# Design review: a nanobody against BOS complex subunit NOMO1-like

The target is BOS complex subunit NOMO1-like from Hylobates moloch, possibly a single domain of it. Every structure and outcome here is computed, and none comes from measurement.

Target sequence: MGFSVIGRVLNGPEGDGVPEAVVTLNNQIKVKTKADGSFRLENITTGTYTIHAQKEHLYFETVTIKIAPNTPQLADIIATG

Starting nanobody: QVQLVESGGGSVQAGGSLRLSCAASGYTLSSYPVGWFRQAPGKEREGVAALYSGYDATYYADSVKGRFTVSLDNAKNTVYLQMNSLKPEDTALYYCAASRSRGLPGSRAKYYDYWGQGTQVTVSA

This is the structural model for those sequences.
């Protein structure tokens, strides 16, 4: 059984949350962000993952992250444009 | 005052290795995203690797994946770029940069607030 991980998708480092972005973990697990850009991934186990977001007209790079039970908050996912 | 000082550049033959260092003063690098950028003559500055150690997040450009590794020595407040299997196309001025962002700015130079002066890497065929 896994644990929950939360994060946010932002339109720039000091930008607004990006609603309805699709966040993909390991090219398999997908969730959509809420109106404020926040998202939650369920049943995640400790490990190394790739993560990226997708939204029409915005660009995101794929990032490698390590997820552990004691760090349930991810670094913000930031659009370039 | 934040200062970033790169070192470790030089000339090497293709297939060789170099390790770049970026020592910081005025800020704790483990608290900020840190990136390595490079610029070849006549080209745009491009991001090659980045690290946000507090979140264990890393980014690598496709052109360097598997060859370059970014790491941090918290005790020395120094970030490294280990460059293996170097190619002539890796020839460039390499910059260390740091950001106040809460997310990894990756290859996006405009999101980095502090910059070093660069160290030259030259890879000959």
């Amino acid at each position: 059984m896994g644990f929950s991980v939360i994060g946010r998708v932002l339109n720039g480092p000091e930008g607004d949350g990006v609603p309805e972005a699709v966040v993909t973990l390991n090219n398999q697990i997908k969730v959509k962000t809420k109106a404020d850009g926040s998202f939650r991934l369920e049943n995640i186990t400790t490990g190394t993952y790739t993560i990226h977001a997708q939204k029409e007209h915005l660009y995101f790079e794929t990032v490698t992250i390590k997820i552990a039970p004691n760090t349930p908050q991810l670094a913000d996912i930031i659009a370039t444009g | 005052q934040v200062q970033l000082v790169e070192s470790g550049g030089g000339s090497v033959q293709a297939g060789g290795s170099l390790r770049l260092s970026c020592a910081a003063s005025g800020y704790t690098l483990s608290s900020y995203p840190v990136g390595w950028f490079r610029q070849a003559p006549g080209k745009e500055r491009e991001g090659v690797a980045a690290l946000y150690s507090g979140y264990d997040a890393t980014y690598y450009a496709d052109s360097v994946k598997g060859r370059f590794t970014v790491s941090l020595d918290n005790a020395k407040n120094t970030v490294y770029l280990q460059m293996n299997s170097l190619k002539p196309e890796d020839t460039a001025l390499y910059y260390c940069a740091a950001s106040r962002s809460r997310g990894l700015p990756g290859s996006r130079a405009k999101y980095y607030d502090y910059w070093g002066q660069g160290t030259q890497v030259t890879v000959s065929a």

Numbering is sequential along each chain, with no antibody scheme applied. Residues are the binder's unless marked as the target's.

The starting design sits on the target through CDR2 and CDR3. In CDR2, Asp56 and Thr58 form backbone hydrogen bonds with target Lys66 and Thr64, while Tyr52 and Tyr55 rest on target Ala75. In CDR3, Arg102 pairs with target Asp76, Leu104 touches target Val63, Ser107 hydrogen-bonds to target Glu61, and Tyr111 lies against target Pro13 and Ile78.

Each variant is made from the incumbent, the best design so far, and compared with it.

## CDR3 and the neighbouring CDR2 contacts

The D56G+R108D variant is predicted to bind far less strongly than the incumbent. Asp56 lay against target Lys66 and Arg108 against target Thr80, but the variant has no reliable pose. Glycine may loosen CDR2, or the new aspartate may be repelled by target Glu61; the effects cannot be separated.

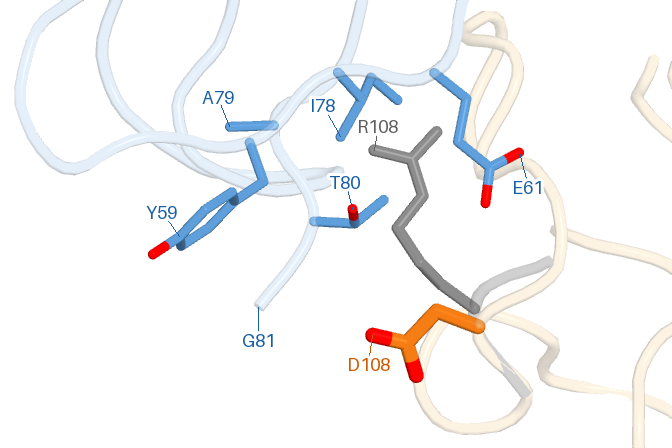
R108D near target Glu61, Ile78 and Thr80, with the old side chain gray, the new one orange and target residues blue. Each close-up shows one of several predicted models, with close polar atoms joined by dashes; some don't hold up in repeat predictions, and the text doesn't count them.

With G106H, predicted affinity improves greatly, and this variant becomes the incumbent. Gly106 only grazed target Glu61, whereas histidine reaches target Thr80. Tyr55 and Ala57 also gain target Ile65, and Leu104 gains target Ala75, suggesting that the ring helps seat both loops.

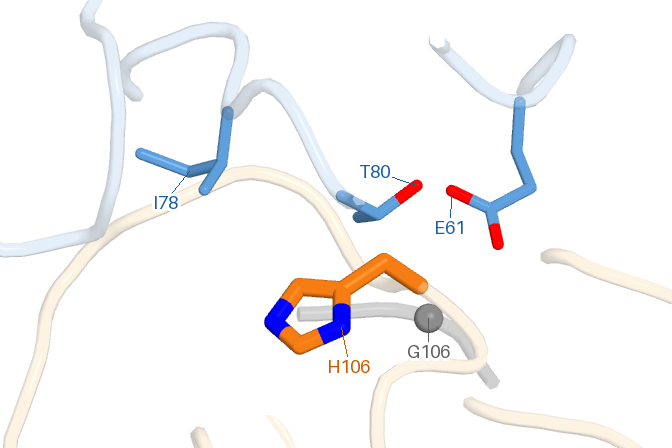
G106H with target Glu61, Ile78 and Thr80.

The computed affinity of L104N is lower than the incumbent's. Leucine lies across target Val63, Ala75 and Ile77. Asparagine keeps the backbone hydrogen bond to target Asp76 but, of those three, touches only Val63. A polar amide probably suits this hydrophobic patch poorly.

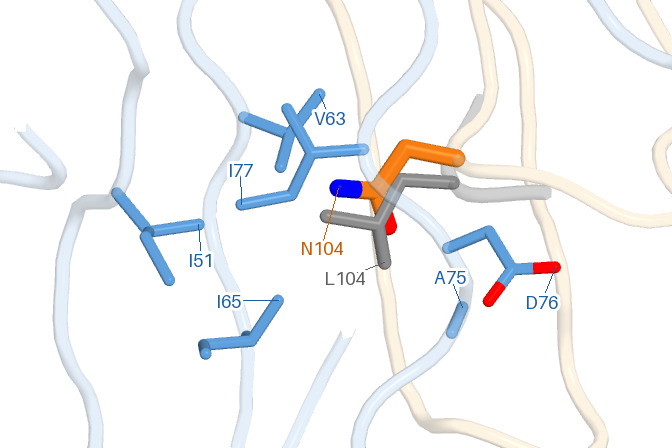
L104N among target Val63, Ala75, Asp76 and Ile77.

S101L appears in the model to bind far more weakly. Serine and leucine both touch target Pro13, so no new partner is gained, while Tyr111 loses target Ile78. Leucine may disturb how that tyrosine sits.

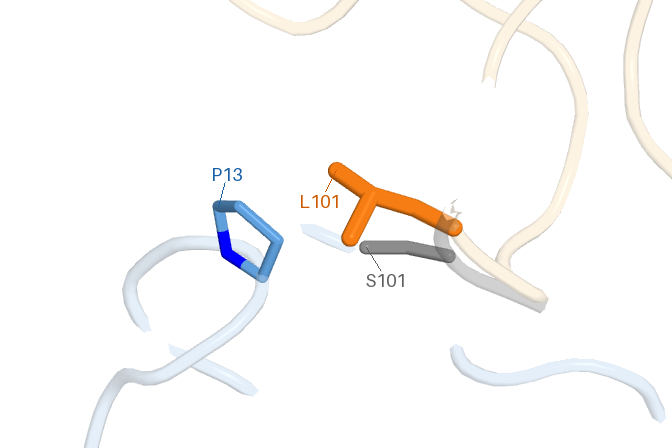
S101L beside target Pro13.

For R100S+H106G, predicted affinity worsens sharply. Neither residue at position 100 holds a steady target contact. Restoring Gly106 gives up target Thr80 and the contacts with target Ile65 and Ala75 that arrived with histidine. Given the G106H result, this reversal probably explains much of the drop.

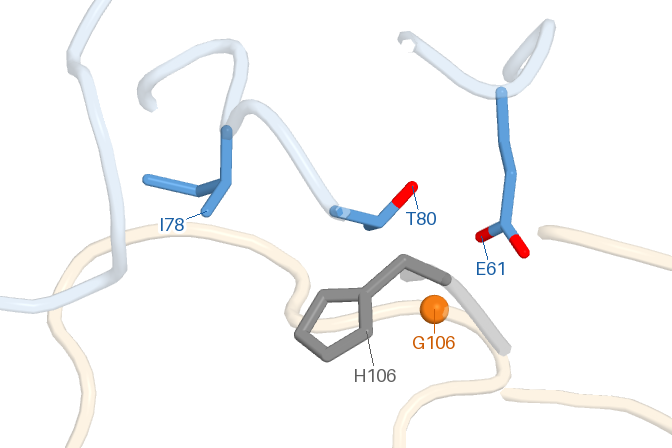
H106G with target Glu61, Ile78 and Thr80.

The expected affinity of D56Q+Y111I is about the same as the incumbent's, which stays. Glutamine lies against target Lys66 as aspartate did. Isoleucine keeps target Pro13 but loses the tyrosine's contacts with target Gly12 and Ile78. A new hydrogen bond from His106 to the backbone of target Ile78 may compensate.

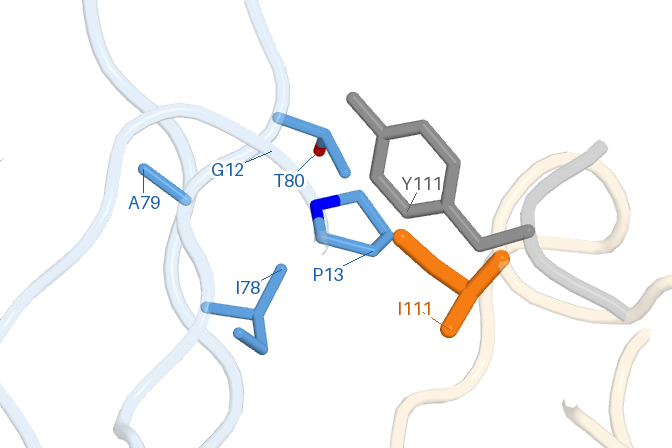
Y111I near target Gly12, Pro13 and Ile78.

H106F is predicted to bind far less strongly. Phenylalanine leaves target Thr80 for target Val63 and a backbone hydrogen bond to target Glu61. The pose shifts, and CDR2 loses contacts with target Ala75 and Ile65. Histidine's smaller, polar ring seems to offer something that aromatic bulk alone cannot.

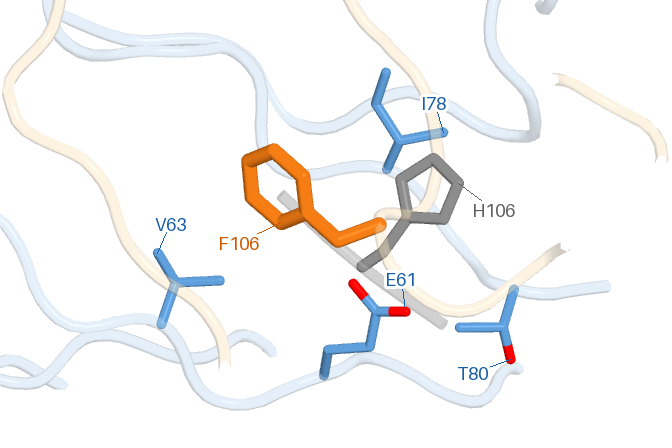
H106F with target Glu61, Val63, Ile78 and Thr80.

With Y59L+R108G, computed affinity falls steeply. Leucine still touches target Glu61 as tyrosine did, but glycine gives up Arg108's packing against target Thr80 and its hydrogen bond to that residue's backbone. This is a plausible cause, though neither substitution is tested alone.

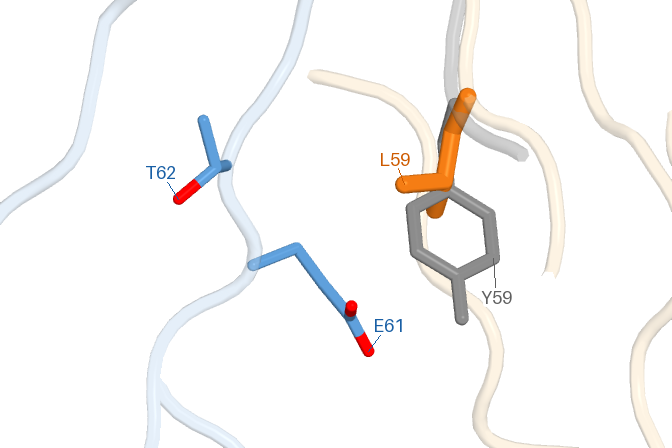
Y59L beside target Glu61 and Thr62.

The modelled affinity of Y52V+Y111N is far below the incumbent's. Valine no longer reaches target Ala75. Asparagine only brushes target Pro13 and Thr80, where Tyr111 covered target Gly12, Pro13 and Ile78. Both loops lose a broad ring, and either loss could matter.

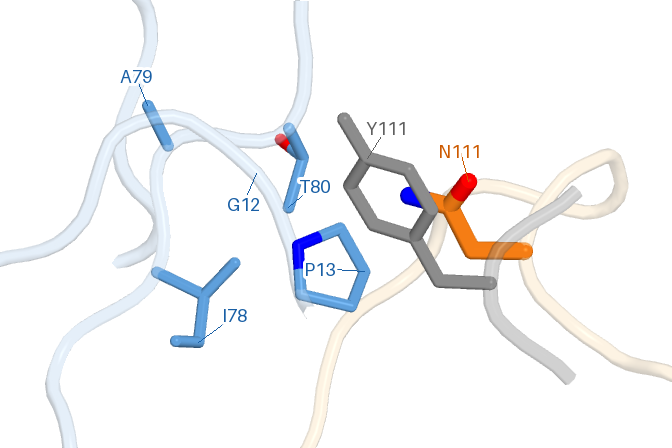
Y111N near target Pro13, Ile78 and Thr80.

S101I is predicted to bind less strongly. Like serine, isoleucine touches target Pro13, and as with leucine, Tyr111 loses target Ile78. The repeat suggests that branched aliphatic side chains here unsettle that contact.

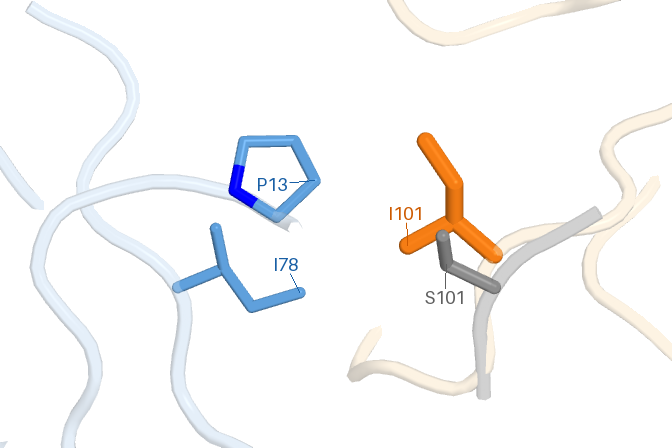
S101I with target Pro13 and Ile78.

## CDR2 along the target's 61–66 stretch

With T58W+G103S, predicted affinity improves, and both substitutions join the incumbent. Tryptophan keeps threonine's backbone hydrogen bond to target Thr64 and spreads its broad ring over target Thr48, Thr64 and Lys66. Ser103 settles against target Ile78, which glycine barely reached. This variant alone cannot divide the credit.

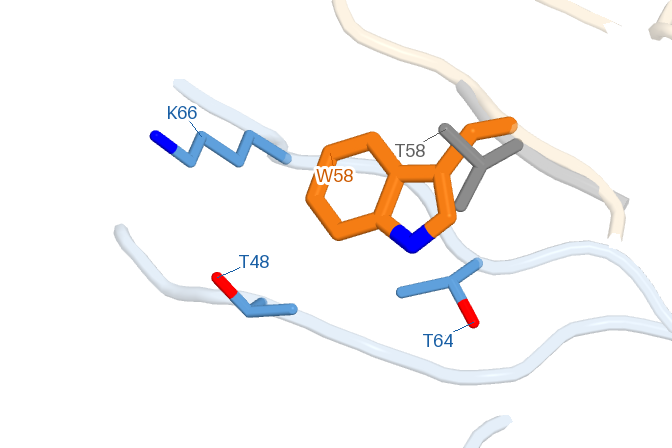
T58W with target Thr48, Thr64 and Lys66.

The computed affinity of A57I is far lower. Alanine touches target Ile65, and isoleucine adds target Val63, but Pro105 loses that same valine and Tyr111 loses target Gly12 and Ile78. The larger side chain apparently competes with CDR3 for space.

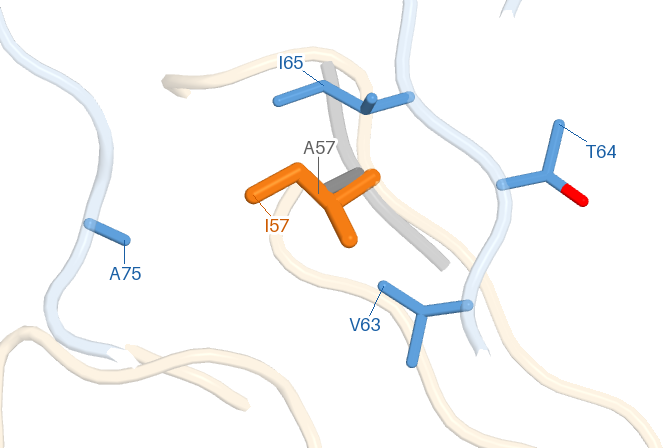
A57I near target Val63, Ile65 and Ala75.

Y59R is expected to bind more strongly and becomes the incumbent. Arginine keeps tyrosine's packing against target Glu61 and adds a salt bridge to it. With no other contact changing, the charge pairing is the likely source of the gain.

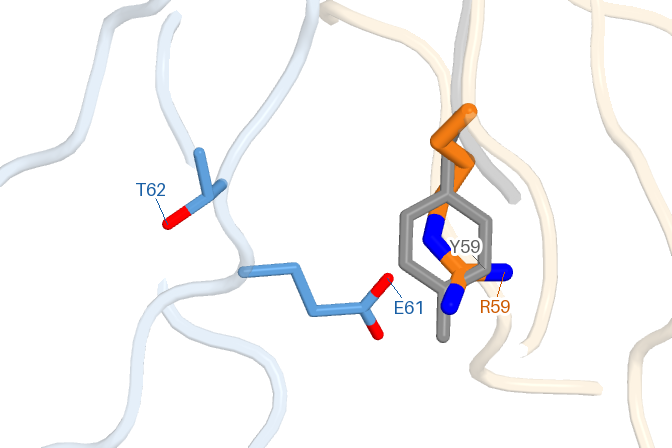
Y59R beside target Glu61 and Thr62.

For D56E+A57I, predicted affinity worsens greatly. Glutamate keeps aspartate's contacts with target Lys66 and adds a salt bridge. Ile57 again reaches target Val63, while Pro105 loses it. Since A57I did badly alone, it probably drives this result, leaving the salt bridge's value unknown.

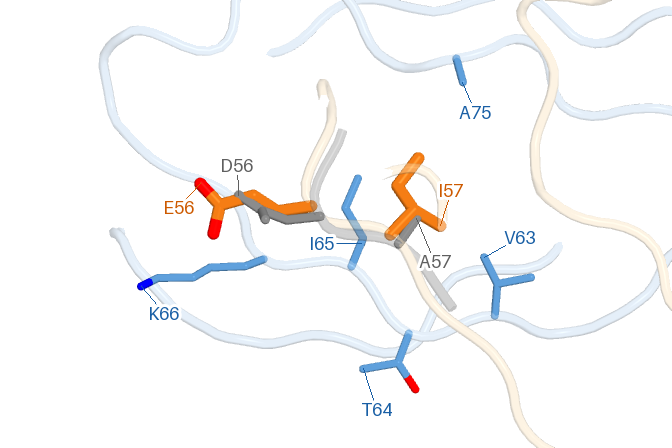
D56E+A57I with target Val63, Ile65 and Lys66.

## The hydrophobic patch and its margins

The modelled affinity of S101H+L104K is far lower, and no dependable pose emerges. Ser101 only skimmed target Pro13 and Glu14, whereas Leu104 covered target Val63, Ala75 and Ile77. Putting a charge on that patch is the likelier problem, consistent with L104N, but histidine may contribute.

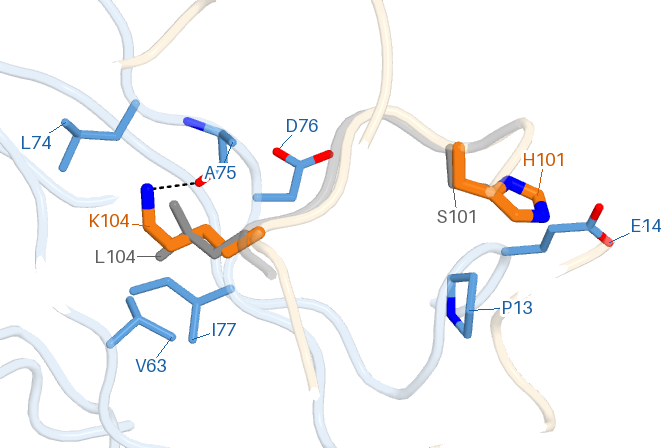
S101H+L104K near target Pro13, Glu14, Val63, Ala75 and Ile77.

A57L is predicted to bind far less strongly. Alanine fitted against target Ile65, but with leucine the model cannot place the binder with confidence. Together with A57I, this suggests there is little room here.

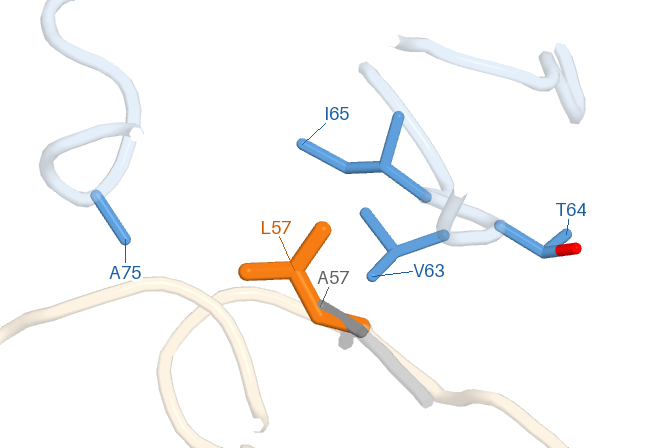
A57L near target Val63, Ile65 and Ala75.

With S101Y, computed affinity is roughly maintained, and the incumbent stays. Tyrosine turns serine's glancing contacts into packing on target Pro13 and Glu14, plus a hydrogen bond to the latter. The contacts do not explain why this brings no gain, but size alone seems not to be the obstacle at 101.

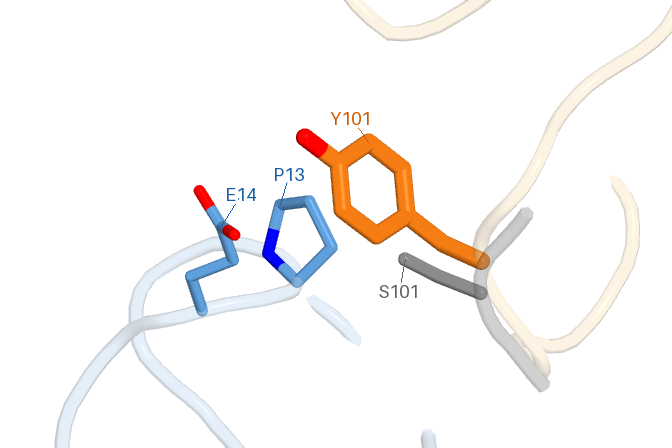
S101Y with target Pro13 and Glu14.

The predicted affinity of S103G is far below the incumbent's. Glycine gives up serine's packing on target Ile78, Arg102 loses its backbone hydrogen bond to target Asp76, and Ala57 loses target Ile65. Serine may steady the loop as well as touch the target. This isolates a contribution from Ser103, while that of Trp58 remains untested alone.

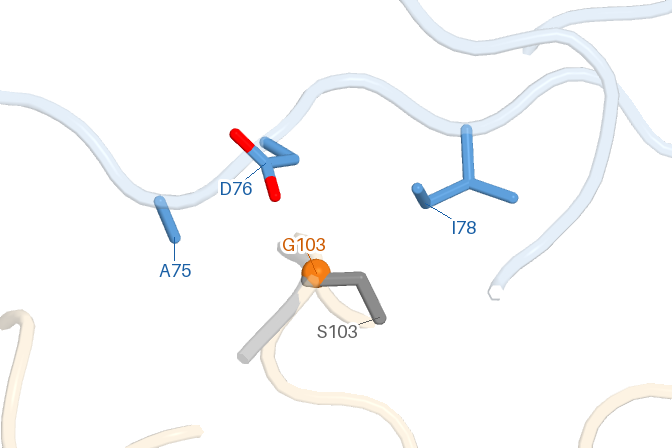
S103G with target Ala75, Asp76 and Ile78.

## The resulting design

The best design carries T58W+Y59R+G103S+G106H. It is predicted to bind far more strongly than the starting nanobody, with a confidently modelled interface.

Final sequence: QVQLVESGGGSVQAGGSLRLSCAASGYTLSSYPVGWFRQAPGKEREGVAALYSGYDAWRYADSVKGRFTVSLDNAKNTVYLQMNSLKPEDTALYYCAASRSRSLPHSRAKYYDYWGQGTQVTVSA

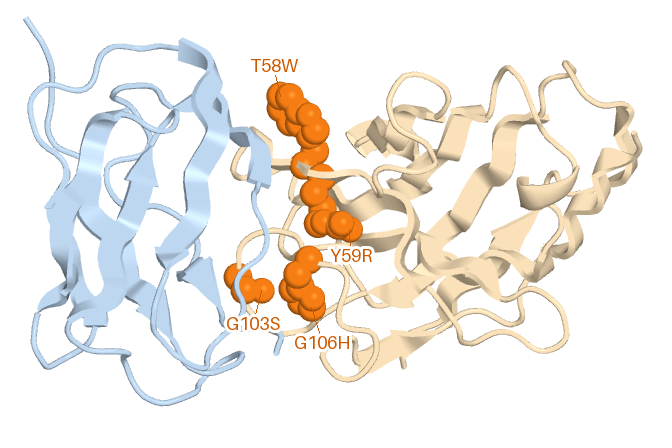
The whole final complex, with the target pale blue, the binder pale orange and side chains that differ from the start as orange spheres.

## What this target wants

The predictions favor a hydrophobic residue such as Leu104 on target Val63, Ala75 and Ile77, with a small Ala57 against target Ile65. Backbone hydrogen bonds from positions 56 and 58 to target Lys66 and Thr64, and from 102 and 104 to target Asp76, frame this patch.

Around it, they favor Ser103 on target Ile78, His106 on target Ile78 and Thr80, and a positive Arg59 facing target Glu61. Trp58, Tyr52 and Arg108 look worth keeping, though each was changed only in a pair. Position 111 tolerates isoleucine in place of tyrosine, at least alongside D56Q, and position 101 accepts serine or tyrosine.

The predictions argue against bulk at 57, polar or charged side chains at 104, glycine at 103 or 106, phenylalanine at 106, and leucine or isoleucine at 101. An added contact seems to help only when both loops stay seated.